Editing a minibinder against a Zooxanthella nutricula PPPDE protein

The target is a PPPDE domain-containing protein from Zooxanthella nutricula, and the sequence used here may be just one domain of it. Its binding site is a largely hydrophobic surface formed mostly by helices and loops, with several lysines and arginines among the nonpolar residues.

Target sequence: MPFVLLGQALASMNGNKEGFNAPLSTMCRVQIAVTPIGPKLPKFQAYHSSIIIGGIEFSWSAQGISRNHGTASHNMLRQQLGRSTTILEAGSHTVDIAAFSMRMNRFFQVGTYDFLRKNCNAFTDVALYCVAGQRLPKKYRYLESVGRSADKHTRLVQAISGGKYRPNPRADGFELEAAAREIDRDRTTCLAMAQPMRAGIRF

The starting design is a helical minibinder of 80 residues: MFFFSDDFFEKFEKMSKSEKKDFLAEIRKDAPGDDEELDEFLLKVLAIVLAIYDMQGEKPSAKYIKRVKNLFNLIKKELK

This is the structural model for those sequences.
């Protein structure tokens, strides 16, 4: 089948060739990297996590969203502390990296990092939901479960951490499930706008 | 009493007996009353702080660990 005929059919489906060329979606392998941090505990284990999309690692820290190769945000934990990184497969999904990055920047703006309330695991969970419709398993989200505003551990953590942890007021109002609901609204709106073009495929 | 002090242990160790008792009483308001639950509470606090050290690529000194253990022992004694 000629390549030109396929390209023309896709352009007709989108209603406009500019629309076909503007979004650059590709099939990406989606993976989650997790590494235990702190002491090994049977009931409670803290983790660092990041998402890997088509070989590009996206991670969230006090410096904002970072893009790197492989599992770079885990390198120090492996090399200096001897920790083991586990790779979880989330399947292959069609991803527009530019659109993904714009969407994630709406939720995770530089200066809003909080180790307990808006951390790497919150980012990984929202990112995974955005590209794959999946959630980070609860076992990897213990840190933010402690950091919810009513949690009793926070005062003593602040006291003994020597200034290493202070609640960040710029993380106030961040709600993980609110971000997930906004992604659902965006996806639903996008599908509704695109559905007549896709349904134009013959029945 | 500031829970957010960068030099918390130095300030705590200079506190009078009465001031330490007041601080420990404030911590007890956040902590469970049951001994087993208190141990778990303190373990979670330590685990979180050690996780922060890991993420910063730092290791706590033996002196720091000893200070934390001493503080936790005092918190447990104040329960009684």
């Amino acid at each position: 089948m000629p390549f030109v005929l396929l390209g023309q059919a896709l352009a007709s489906m989108n209603g406009n060739k500019e629309g076909f060329n503007a979004p650059l979606s590709t099939m990406c392998r989606v993976q989650i990297a997790v590494t235990p941090i702190g002491p090994k505990l049977p009931k409670f284990q803290a983790y660092h996590s990041s998402i890997i999309i088509g070989g590009i690692e996206f991670s969230w820290s006090a410096q904002g969203i970072s893009r790197n190769h492989g599992t770079a945000s885990h390198n120090m934990l492996r090399q200096q502390l001897g920790r083991s990184t586990t790779i979880l497969e989330a399947g292959s999904h069609t991803v527009d990296i530019a659109a993904f990055s714009m969407r994630m920047n709406r939720f995770f703006q530089v200066g809003t990092y909080d180790f307990l309330r808006k951390n790497c695991n919150a980012f990984t969970d929202v990112a995974l939901y955005c590209v794959a419709g999946q959630r980070l398993p609860k076992k990897y989200r213990y840190l933010e479960s402690v950091g919810r505003s009513a949690d009793k551990h926070t005062r003593l953590v602040q006291a003994i951490s020597g200034g290493k942890y202070r609640p960040n007021p710029r993380a106030d109002g961040f709600e993980l499930e609110a971000a997930a609901r906004e992604i659902d609204r965006d996806r639903t709106t996008c599908l509704a706008m695109a559905q007549p073009m896709r349904a134009g495929i013959r029945f | 009493m500031f829970f957010f002090s960068d030099d918390f242990f130095e300030k705590f160790e200079k506190m009078s007996k009465s001031e330490k008792k007041d601080f420990l009483a404030e911590i007890r308001k956040d902590a469970p009353g049951d001994d087993e639950e208190l141990d778990e509470f303190l373990l979670k606090v330590l685990a979180i702080v050690l996780a922060i050290y890991d993420m910063q690529g730092e290791k706590p000194s033996a002196k720091y660990i000893k200070r934390v253990k001493n503080l936790f022992n005092l918190i447990k004694k104040e329960l009684k």

Nothing here is measured in a lab: both the structures and the effects of the edits are computed predictions. Each mutant is made from, and compared with, the best design so far, which I call the template.

The first mutant is A31L, at a binder loop position where alanine has no lasting contact with the target. The edit is predicted to be neutral. Leucine finds no steady partner either, so its extra hydrophobic surface probably has nothing on the target to cover. The starting design remains the template.

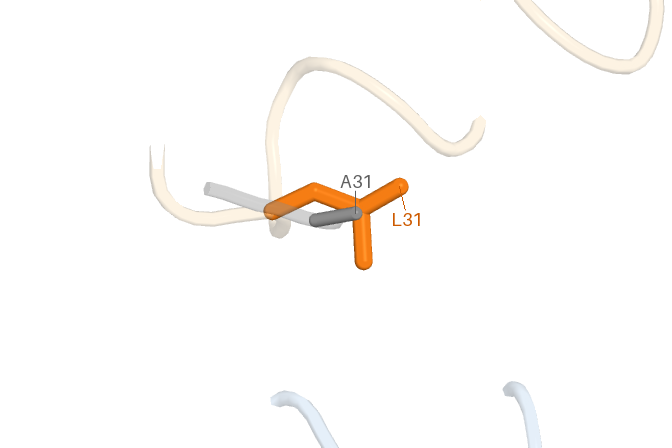
Binder edit A31L, with the old side chain in gray and the new one in orange; target residues, blue in close-ups, are too distant to appear here. Only one of the repeated predictions is pictured each time, with dashes for its possible hydrogen bonds; a bond that most other predictions lack is treated as absent in the text.

G57Y replaces a binder loop glycine that only grazes target M76 and Q80. Binding is predicted to be unchanged. The tyrosine does settle against target M76 and L77, but a new contact need not be a net gain, and the loss of glycine's backbone freedom may offset it. The edit is not kept.

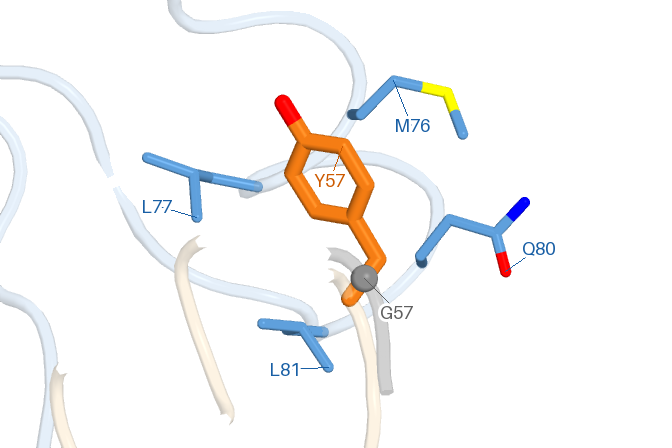
Binder edit G57Y beside target M76, L77, Q80 and L81.

The next mutant pairs E40Y and D54E in binder helix 3. E40 forms a salt bridge with target K43, while D54 lies against target I37 and L81, hydrogen-bonds to the G38 backbone and pairs with R83. Together the edits are predicted to be neutral. Y40 trades its salt bridge for packing against target L41 and P42 and a hydrogen bond to the P42 backbone. E54 keeps the links to target G38, L81 and R83. This looks like an even exchange plus a conservative substitution, and the template stays as it is.

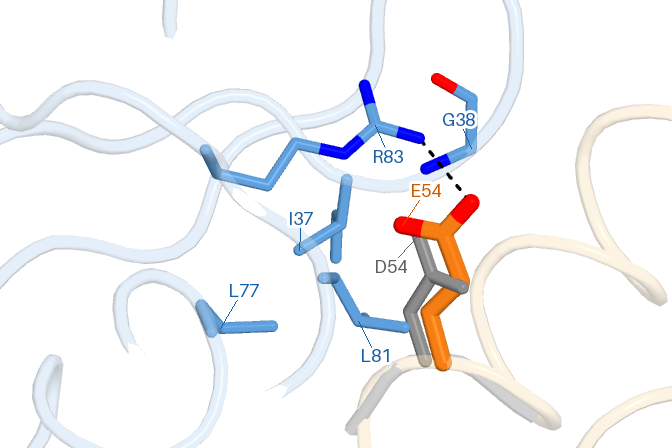
Binder edit D54E among target I37, G38, L77, L81 and R83.

F4M and K59Y alter two binder loops. F4 rests against target Q158 and R166, with a backbone hydrogen bond to the latter, and K59 just brushes target L81. This mutant is predicted to leave binding about the same. M4 touches target Q158 and A159 and retains the hydrogen bond, while Y59 has no stable contact. Methionine seems an adequate substitute for the ring, but neither edit is carried forward.

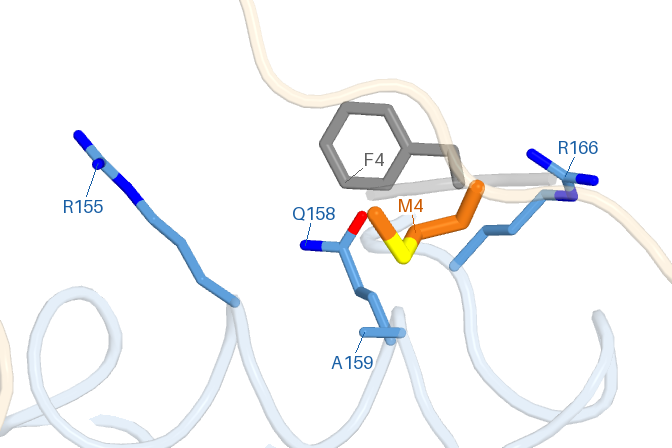
Binder edit F4M near target R155, Q158, A159 and R166.

In binder helix 3, L43M changes a leucine that leans on target L41. The swap is predicted to be neutral. Methionine contacts the same residue, presumably because two nonpolar side chains of similar size can do the same job here. The template keeps its leucine.

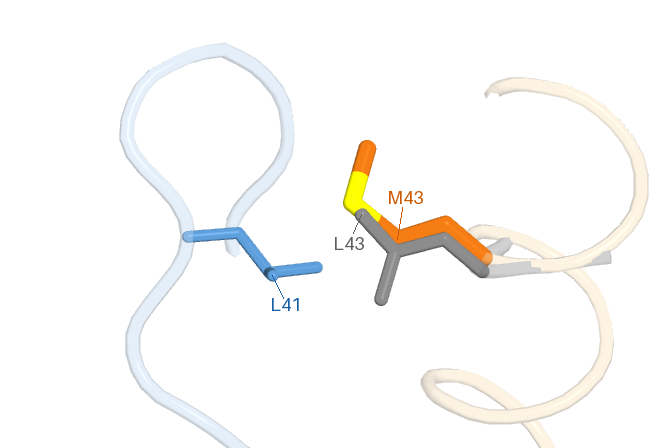
Binder edit L43M next to target L41.

Further along that helix come A47F and I48V. A47 touches target P39, and I48 sits in a hydrophobic cluster of target L116, V146 and V157. The pair is predicted to impair binding. F47 reaches target P39 and L41, while binder L43 loses its hold on that leucine. V48 keeps its neighbors and adds target F115, so the contacts alone do not explain the loss. The large ring might crowd the interface, or the shorter valine might fill the cluster less snugly. Neither edit is tested alone, and both are dropped.

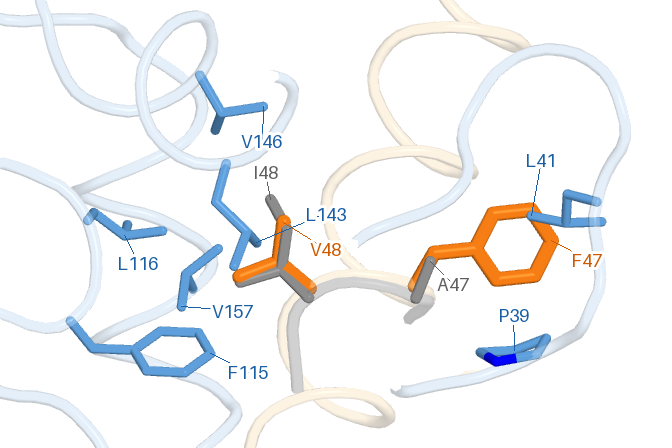
Binder edits A47F and I48V with target P39, L41, F115, L116, L143, V146 and V157.

Another mutant combines S5D with E26Q. The binder's loop residue S5 lightly touches target G162, G163 and R166, and E26 in helix 2 makes a salt bridge and a backbone hydrogen bond with target R155. The combination is predicted to be neutral. D5 stays as peripheral as the serine, and Q26 only skims target R155. Either the salt bridge matters little in this template, or the added negative charge near target R166 compensates for it. The template is unchanged.

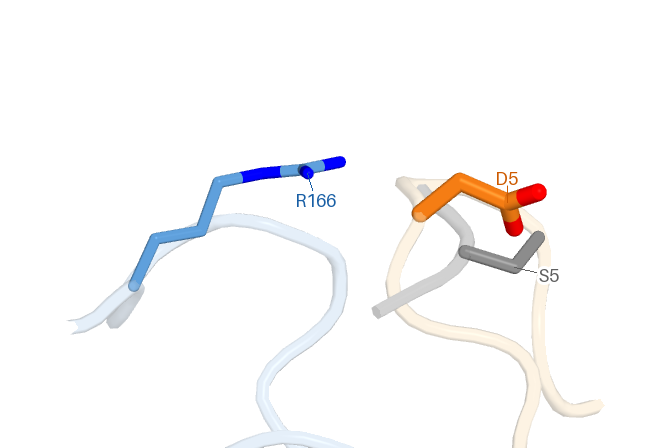
Binder edit S5D near target R166.

I27T and K59R change a binder helix 2 isoleucine that contacts target L156, and the loop lysine at the fringe of target L81. Predicted binding hardly moves. T27 still meets target L156, and R59 makes only glancing contact with target Q80 and L81. Threonine is branched like isoleucine, which may preserve enough of the packing. Neither edit is adopted.

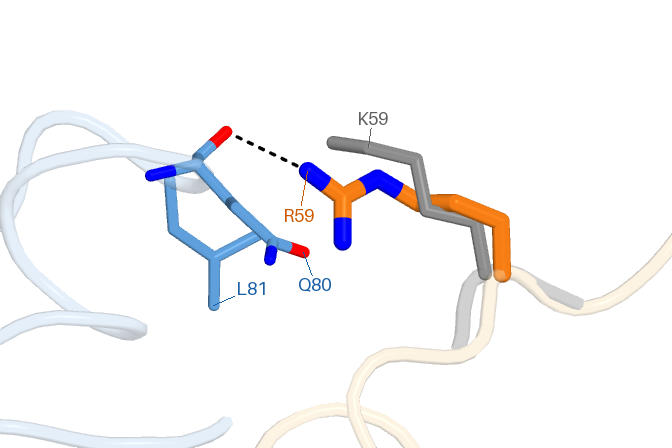
Binder edit K59R beside target Q80 and L81.

D30E lengthens an acidic side chain in binder helix 2 that lies against target K152 and forms a salt bridge with R155. It is predicted to be neutral. E30 keeps both interactions and also packs along target R155, while binder E26 loses its bonds to that arginine. The two acids may be competing for one partner, leaving no net gain. Aspartate stays.

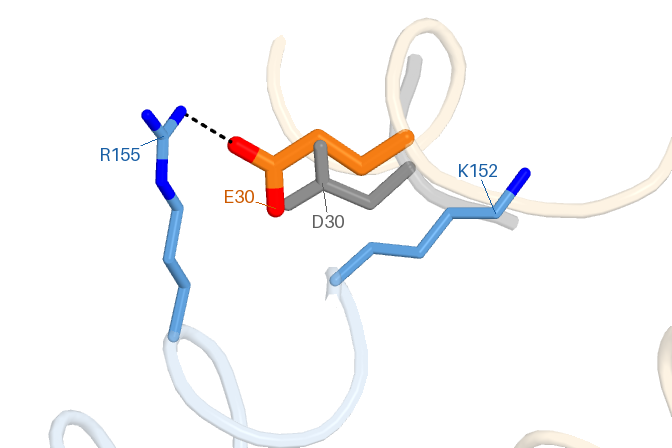
Binder edit D30E with target K152 and R155.

In binder helix 1, F9L replaces a phenylalanine resting on target I160. This edit is predicted to improve binding. L9 still contacts target I160, binder D6 gains a contact with target G163, and binder F8 lets go of the isoleucine. A smaller side chain may let the binder's N-terminal region settle more comfortably, though the contacts give no firm explanation. The backbone hydrogen bond between binder F3 and target A159 disappears, as it does in several neutral mutants, so it appears dispensable. The F9L mutant becomes the template.

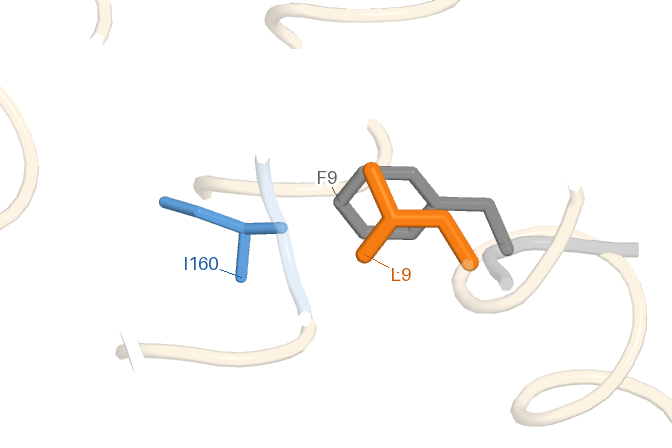
Binder edit F9L against target I160.

On this template, F4K and K44I are made together. Binder F4 now only grazes target Q158 and R166, while binder K44, in helix 3, lies against target F44 and H153. The pair is predicted to be beneficial. K4 remains marginal and I44 touches the same two rings, while binder A47 gains contacts with target L41 and F44. Isoleucine plausibly suits that aromatic patch better than a charged lysine, particularly at a site rich in basic residues, but the gain cannot be assigned to either edit alone. Both join F9L in the template.

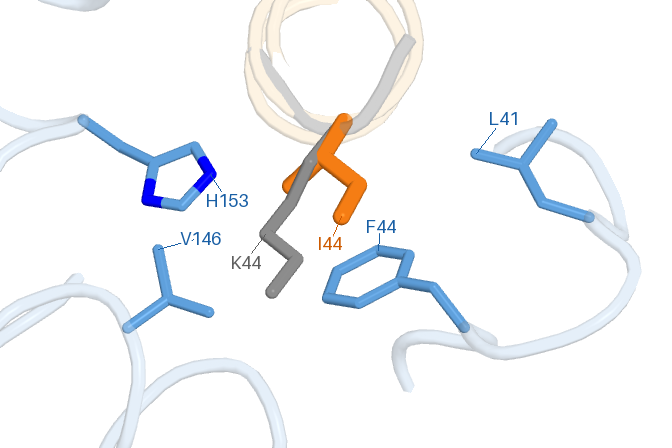
Binder edit K44I among target L41, F44, V146 and H153.

I52R changes a binder helix 3 isoleucine nestled against target F115, K164 and Y165. It is predicted to impair binding severely. Arginine still touches target F115 and K164 and even hydrogen-bonds to the K164 backbone, but the Y165 contact is gone, and binder F3 and D6 lose packing too. The likely problem is a long, positive side chain in a hydrophobic spot beside a lysine, a cost that the hydrogen bond would not repay. I52 is retained.

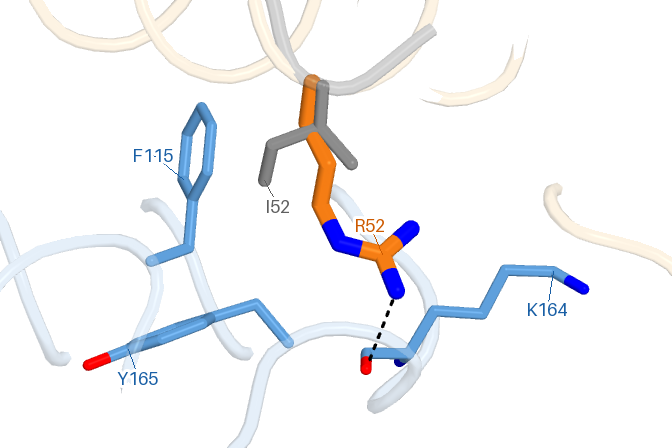
Binder edit I52R with target F115, K164 and Y165.

E26Q is now made by itself, with binder E26 again holding target R155 through a salt bridge and a backbone hydrogen bond. The edit is predicted to be deleterious. Glutamine scarcely reaches the arginine and no other contacts change, which points to the loss of those bonds. The earlier neutral mutant containing E26Q also has S5D and a different template, and either could account for the difference. The glutamate stays.

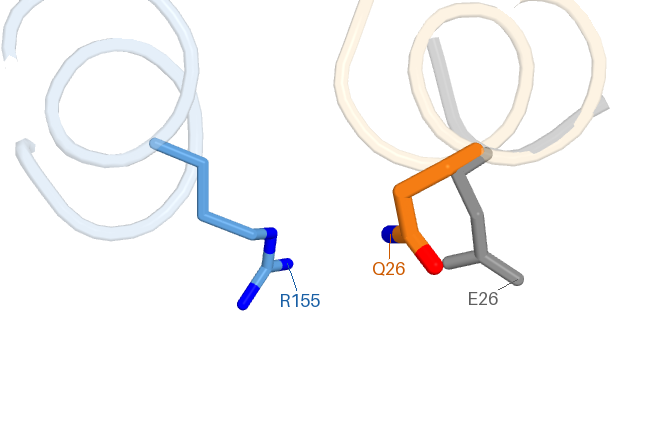
Binder edit E26Q beside target R155.

E26K reverses the charge of that same binder glutamate, the partner of target R155. This is predicted to impair binding as well. Lysine lies against the arginine but cannot form a salt bridge with it. Binder F3 also loses target R155, and binder D6 loses target G163 and R166. Taken with E26Q, this suggests that the current template benefits from an acid here, so the edit is discarded.

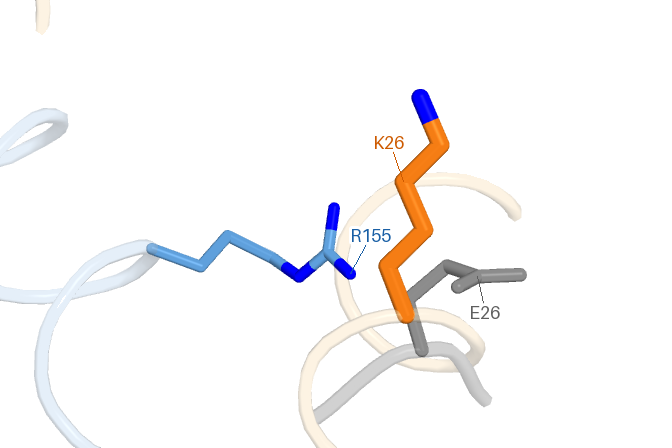
Binder edit E26K beside target R155.

A31L returns in combination with I52V. Binder A31 has no steady target partner, and I52 contacts target F115, K164 and Y165. The mutant is predicted to be deleterious. L31 still makes no lasting contact, while V52 loses target Y165. Binder A51 and M55 pick up target F115, but L9, E26 and I27 each lose an interaction. Since A31L alone is predicted to be neutral on the starting design, the shortened side chain at position 52 is the likelier cause, although the template has since changed. Neither edit is kept.

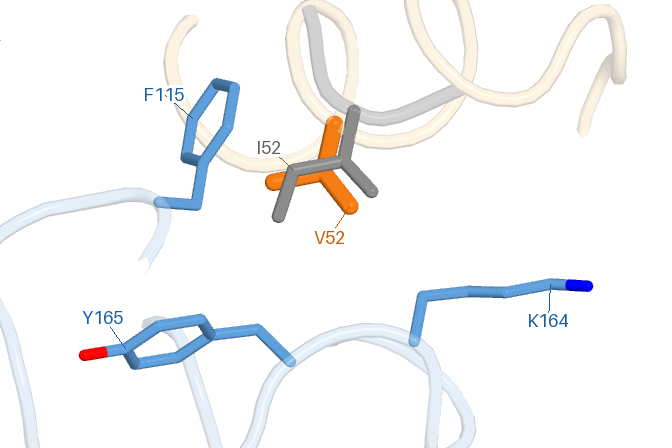
Binder edit I52V with target F115, K164 and Y165.

The best design overall carries F4K, F9L and K44I. Together they are predicted to improve binding greatly over the starting design, and the interface is modelled with confidence.

Final sequence: MFFKSDDFLEKFEKMSKSEKKDFLAEIRKDAPGDDEELDEFLLIVLAIVLAIYDMQGEKPSAKYIKRVKNLFNLIKKELK

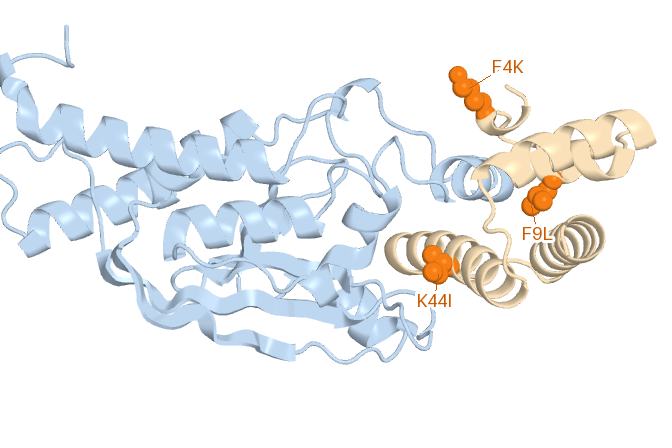
The final complex, with the target in pale blue, the binder in pale orange and the side chains changed by F4K, F9L and K44I as orange spheres.

Against this target, the predictions favor a hydrophobic face on binder helix 3. I44, V45, I48 and V49 cover the patch around target F44, V146, H153 and V157, and I52 reaches target F115 and Y165. Position 52 seems to need a nonpolar side chain with more reach than valine. From helix 1, leucine at position 9 is preferred to phenylalanine against target I160. Around this core, binder acids meet target bases: E26 and D30 with R155, D6 with R166, D54 with R83, and E58 with K164. Of these, E26 has the most direct support.

The predictions argue most strongly against arginine at binder position 52, and also against removing the acid at 26 in the final design or combining a bulky ring at 47 with a smaller residue at 48. Larger side chains at loop positions 31, 57 and 59 bring no predicted gain. What the target appears to want is well-fitted nonpolar packing, bordered by acidic side chains.